Redesigning a minibinder against a DUF4296 domain-containing protein

The surface that the binder covered was mostly helical, a stretch of hydrophobic and aromatic side chains interspersed with lysines and glutamates. It belonged to a DUF4296 domain-containing protein from unclassified Fulvivirgaceae, and the 67-residue binder laid two helices against it.

The target sequence was: MNKKIILFAGIILFSCIKKETREKPPWLLERDQMIGFLIDLHLAEAKLVKLGIKKDSTEKLFKAMEQRLFDKHEISDSIYFKSYNYYLEDIKEMKEIYVAVVDSLNVREQLLKQSKTKK

The starting binder was: SKEEIKKVKKELKKKEKEPKKYIREVAAKQGLGDDDEDVRELLDLVKALVDVVVKILEPEEEIEDNN

Co-folded model of the target and the binder:
Amino acid sequence: MNKKIILFAGIILFSCIKKETREKPPWLLERDQMIGFLIDLHLAEAKLVKLGIKKDSTEKLFKAMEQRLFDKHEISDSIYFKSYNYYLEDIKEMKEIYVAVVDSLNVREQLLKQSKTKK
Amino acid sequence: SKEEIKKVKKELKKKEKEPKKYIREVAAKQGLGDDDEDVRELLDLVKALVDVVVKILEPEEEIEDNN
């Protein structure tokens, strides 16, 4: 009775060709590295925009800030952009990275509000 | 000041257009448009990122009076 079920396996042979799970290139930044860099980048960018509104020349400051962040995180410009593109090829995975970035910043904002509103 | 933060928010929203455009371009290569749930949510997250960063930079004008 039970052993006849094995005979149905043959009809699945060609439908089971799956594309490989996406292999991580050796140069790829880990998700935590992407999250940490994106947090720092967006905070630094906003501070420079605030400073640059008082002064007319922000372009050189942006390039210097970007290079300083690349040095701090010990990554190169090209590796960052390649990694960004890699993650964006899976929109759901990139969404998860941005969720983590926004969540971390929301926690930071709430902690800042707590220290402001003492009883 | 409030005027500075308002200007910062406006400039940051201009800067968010580049990553949104790029996200849309990459999604389109995957056959996904703005009506895709994951694409829409990712674009919303780019906006939410700007909003929270602006809140972090807001002046702290009411810290002292806790009475």
């Amino acid at each position: 009775m039970n052993k006849k079920i094995i005979l149905f396996a043959g009809i699945i042979l060609f439908s089971c060709i799956k594309k490989e799970t996406r292999e991580k290139p050796p140069w790829l930044l880990e998700r935590d590295q992407m999250i940490g860099f994106l947090i720092d980048l967006h905070l630094a960018e906003a501070k420079l925009v605030k400073l640059g509104i008082k002064k007319d020349s922000t372009e050189k400051l942006f390039k210097a800030m970007e290079q300083r962040l690349f040095d701090k995180h010990e990554i190169s410009d090209s590796i960052y952009f390649k990694s960004y593109n890699y993650y964006l090829e899976d929109i759901k995975e990139m969404k998860e990275i941005y969720v983590a970035v926004v969540d971390s910043l929301n926690v930071r904002e709430q902690l800042l509000k707590q220290s402001k509103t003492k009883k | 000041s409030k005027e500075e933060i308002k200007k910062v928010k406006k400039e940051l929203k201009k800067k968010e257009k580049e990553p949104k455009k790029y996200i849309r371009e990459v999604a389109a290569k995957q056959g996904l448009g703005d009506d895709d749930e994951d694409v829409r949510e990712l674009l919303d997250l780019v906006k939410a990122l700007v909003d929270v960063v602006v809140k972090i930079l807001e002046p702290e004008e009411e810290i002292e009076d806790n009475n």

Every structure and effect on binding here was a model's presumably reasonable guess, and none was measured. Each mutant was built on the running best, initially the starting binder.

The first mutant was K15Y, in helix 1, where the lysine had touched the target's E45, V49 and F62. Taken on its own, the change appeared neutral for predicted binding and was set aside. The tyrosine kept V49 and F62 but lost E45, perhaps an even trade.

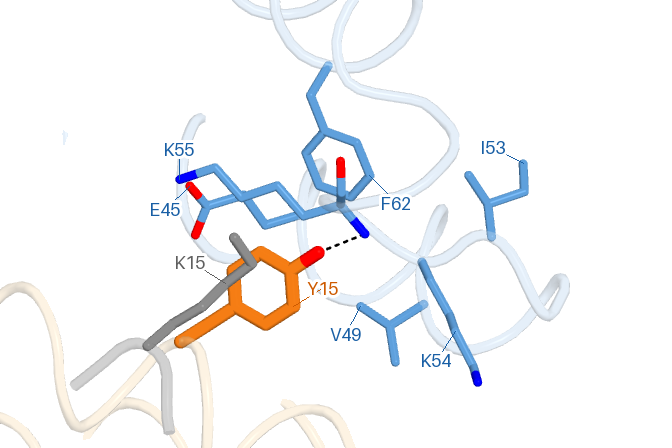
K15Y, with the old side chain in gray, the new one in orange, and target residues including E45, V49 and F62 in blue. Here and below, any dashes link polar atoms that lie close in one sampled model; the text follows the consensus of the predictions, so the two can differ.

Next came P19R, at a helix 1 proline with no consistent target contact. This mutant behaved as an improved binder in the prediction and became the running best. The arginine hydrogen-bonded to the target's H42 and formed a salt bridge with its E45. Either gaining polar contacts or removing a proline from a helix could have helped.

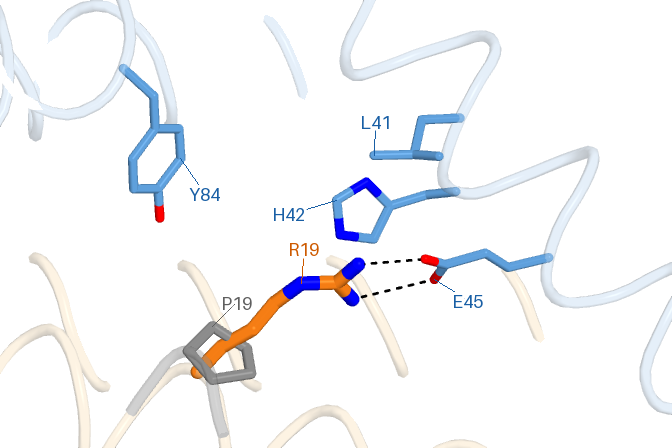
P19R, with target residues L41, H42, E45 and Y84.

K15L was then paired with I56N. The lysine had touched the target's F62, and the helix 2 isoleucine its L43, L105, E109 and L112. With both changes, the binder was expected to bind equally well, and neither was kept. The leucine reached the target's E45 and F62, while the asparagine hydrogen-bonded to its R108 and L105 backbone, possibly offsetting lost hydrophobic contact.

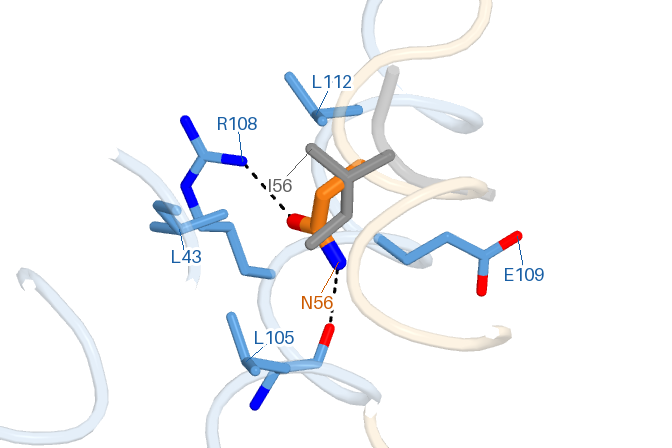
I56N, with target residues L43, L105, R108, E109 and L112.

E4Q and P59F altered a helix 1 glutamate paired with the target's K54 and a helix 2 proline that grazed its K116. Predicted binding was preserved, and the running best stood. The glutamine still touched K54, and the phenylalanine lay against the target's K113 and K116. Added packing may have balanced the lost salt bridge, or neither mattered much.

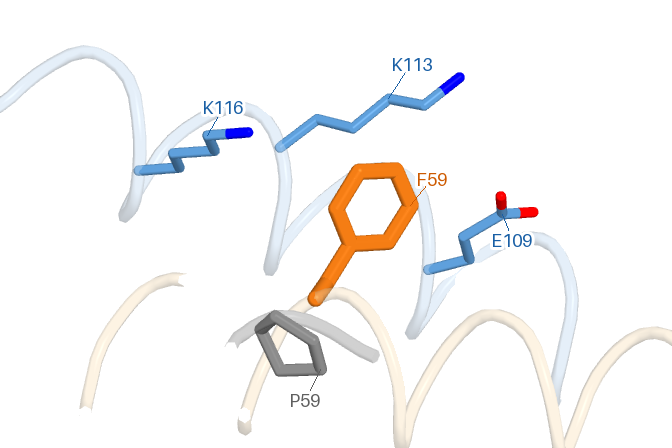
P59F, with target residues E109, K113 and K116.

R19H and D38Y replaced the arginine bound to the target's H42 and E45, and a helix 2 aspartate that touched its I91 and K92 and paired with its K95. Together they appeared neutral for modelled binding and were dropped. The histidine hydrogen-bonded to the target's Y84 and touched its Y98, while the tyrosine rested on the aspartate's former partners. These contacts may have stood in for the salt bridges.

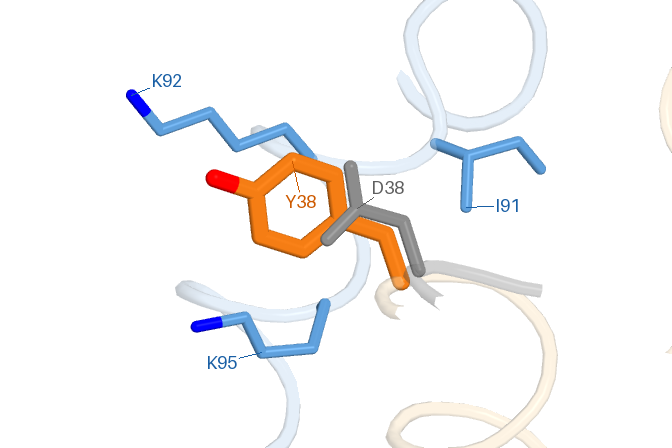
D38Y, with target residues I91, K92 and K95.

E41V and K55R both lay in helix 2, where the glutamate had paired with the target's K95 and the lysine had touched its E109. The mutant was modelled as equivalent to the running best, which stayed. The valine touched K95 without a salt bridge, while the arginine gained one with E109 and hydrogen-bonded to the target's N106. Loss and gain possibly cancelled.

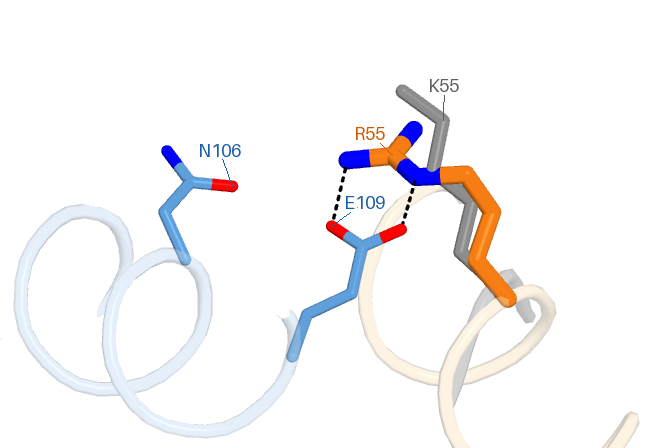
K55R, with target residues N106 and E109.

R19N, made alone, again replaced the arginine that engaged the target's H42 and E45. The binder was predicted to bind equally well, and the arginine was retained. The asparagine hydrogen-bonded to the target's Y84 and Y98 instead, suggesting that this position needed neither a positive charge nor one particular partner.

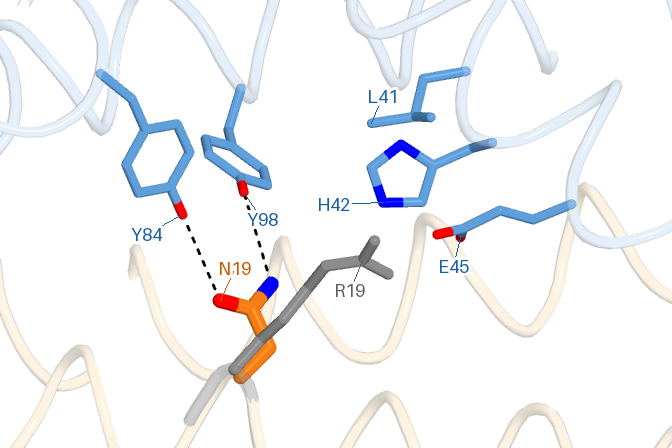
R19N, with target residues including H42, E45, Y84 and Y98.

E4K and E11Q removed helix 1 glutamates that had contacted the target's K54 and V49, respectively. Computed binding was preserved, and neither change went forward. The lysine hydrogen-bonded to the backbone of the target's K50, and the glutamine stayed on V49, so these negative charges seemed dispensable.

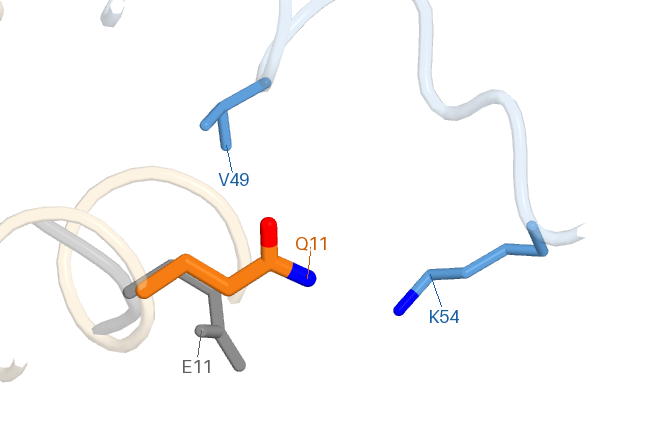
E11Q, with target residues V49 and K54.

L12M changed a helix 1 leucine that rested on the target's A46. By itself, it appeared neutral for predicted binding and was not adopted. The methionine kept A46 and also reached the target's V49, apparently doing much the same hydrophobic job.

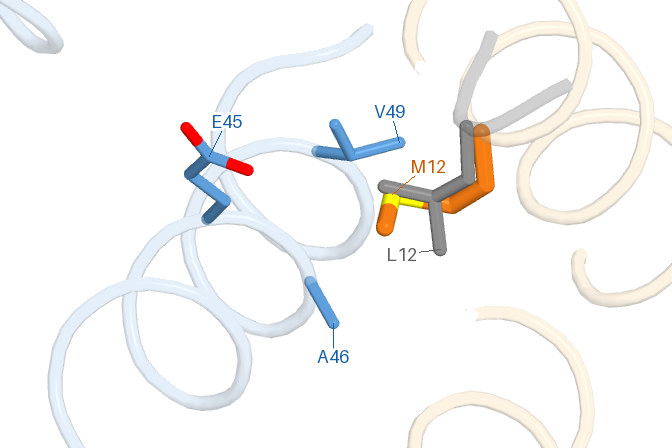
L12M, with target residues E45, A46 and V49.

L42Q changed a helix 2 leucine that sat against the target's I91, M94 and Y98. The mutant behaved as a severely compromised binder in the prediction and was discarded. The glutamine touched the target's M94 and K95 but lost I91 and Y98, and the binder's R19 lost its salt bridge. A polar amide probably suited this hydrophobic patch poorly, since burying it costs hydrogen bonds to water.

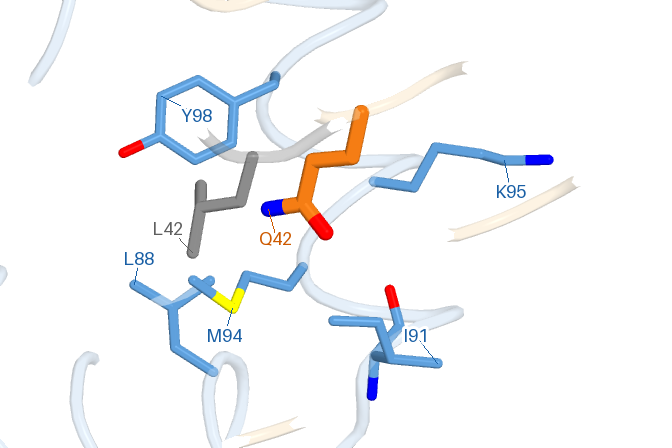
L42Q, with target residues L88, I91, M94, K95 and Y98.

Y22F removed the hydroxyl from a helix 1 tyrosine that touched the target's Y84 and L88 and hydrogen-bonded to its N85. The binder was expected to bind just as well, and the tyrosine stayed. The phenylalanine met the same residues without the hydrogen bond, suggesting that the ring sufficed.

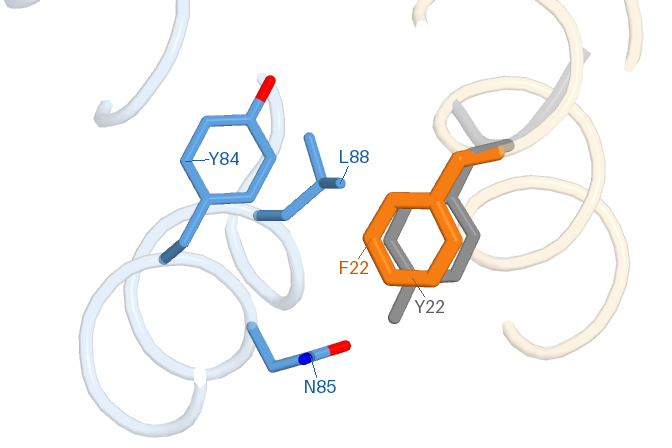
Y22F, with target residues Y84, N85 and L88.

V8I enlarged a helix 1 valine that contacted the target's V49, K50 and I53. Modelled binding was preserved, leaving the running best unchanged. The isoleucine kept V49 and K50 but not I53, so the extra carbon seemed to offer little.

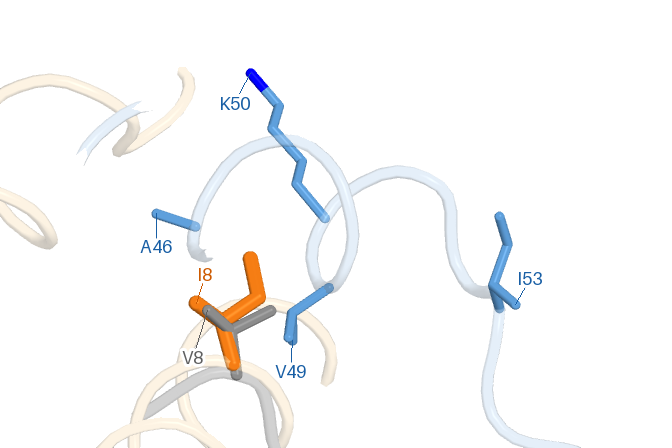
V8I, with target residues A46, V49, K50 and I53.

K7M came with V52N. The helix 1 lysine had leaned on the target's I53, and the helix 2 valine on its L105, N106 and E109. Together, the changes appeared to disfavor binding in the model and were rejected. The methionine only brushed the target's T58, and the asparagine exchanged the valine's packing for a hydrogen bond to E109. The binder's V8, E11 and L12 also lost contacts. Poorer packing was a plausible cause, but neither change could be singled out.

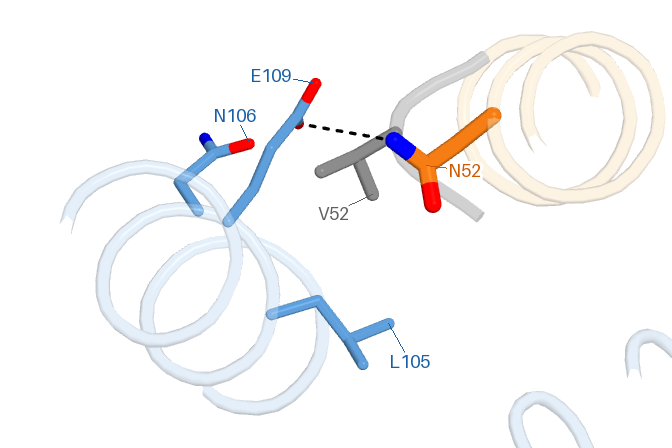
V52N, with target residues L105, N106 and E109.

K15Y was then combined with P59I. The lysine had touched the target's F62, and the proline had grazed its K116. The mutant behaved as an improved binder in the prediction and became the running best. The tyrosine lay against the target's V49, K55 and F62 and hydrogen-bonded to the backbone of that K55, a loop residue. The isoleucine met the target's L112 and K113. Fuller packing from both helices may have explained the gain. Credit could not be divided, because K15Y had been neutral alone before P19R, and P59I was never tried alone.

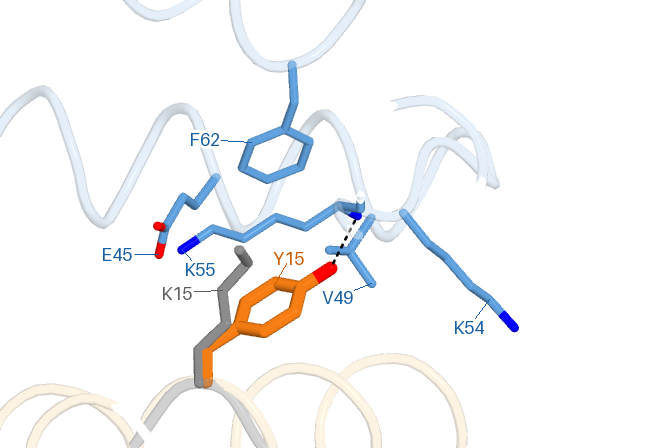
K15Y, with target residues including V49, K55 and F62.

I63L changed a helix 2 isoleucine that touched the target's K116. The binder was predicted to bind equally well, and the isoleucine remained. The leucine made the same contact, so branching seemed unimportant here.

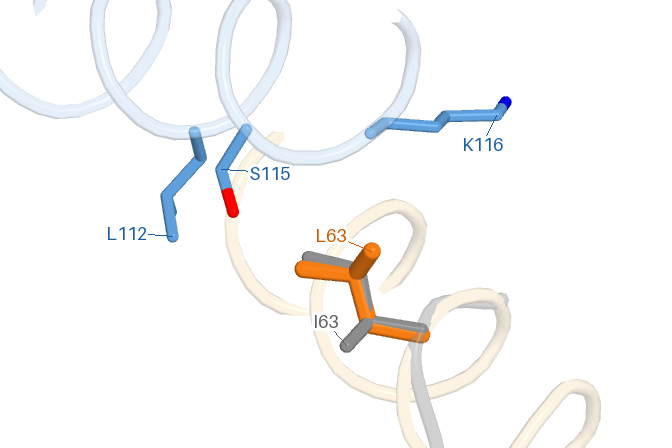
I63L, with target residues L112, S115 and K116.

V39A shortened a helix 2 valine that rested on the target's I91. Predicted binding was preserved, and the change was not carried forward. The alanine scarcely reached I91, but the binder's L32 now touched it, perhaps compensating.

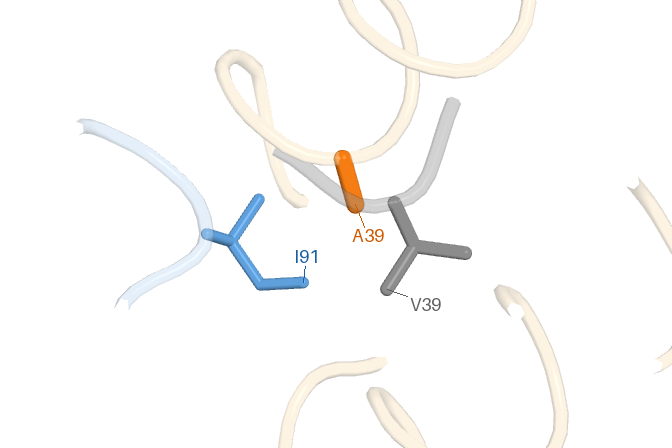
V39A, with target residue I91.

The best design overall carried K15Y, P19R and P59I. It was predicted to bind far better than the start, with a confidently modelled interface.

Its sequence was: SKEEIKKVKKELKKYEKERKKYIREVAAKQGLGDDDEDVRELLDLVKALVDVVVKILEIEEEIEDNN

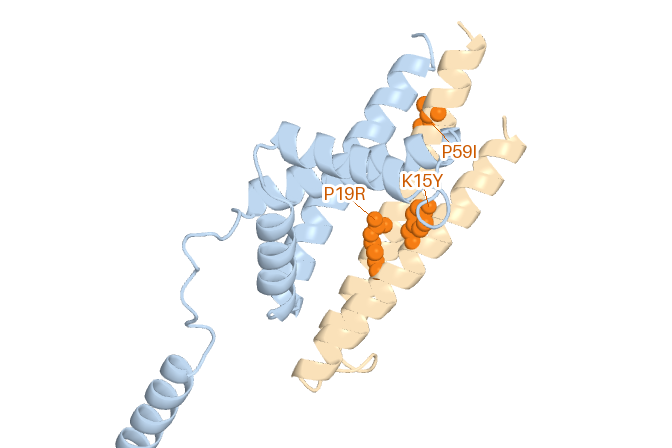
The whole final complex, with the target in pale blue, the binder in pale orange, and side chains that differed from the start as orange spheres.

The predictions favored a hydrophobic face on binder helix 2, most clearly L42 against the target's I91, M94 and Y98. The binder's L45, V46 and L49, never varied, continued that face toward V52 and I56. On helix 1, the predictions accepted either hydrophobic side chain tried at positions 8 and 12, and either aromatic ring at 22. At binder position 19 they preferred a hydrogen-bonding residue to proline, with arginine, asparagine and histidine (the last alongside D38Y) faring alike. They also favored tyrosine at 15 together with isoleucine at 59, against the target's V49 and F62 and its L112 and K113, respectively.

The salt bridges that were altered looked replaceable. What the predictions argued against was glutamine at binder position 42 above all, and then methionine at 7 combined with asparagine at 52. Asparagine was tolerated at 56, alongside K15L, so the cost of a polar side chain on this face seemed to depend on where it sat and which hydrogen bonds it could make.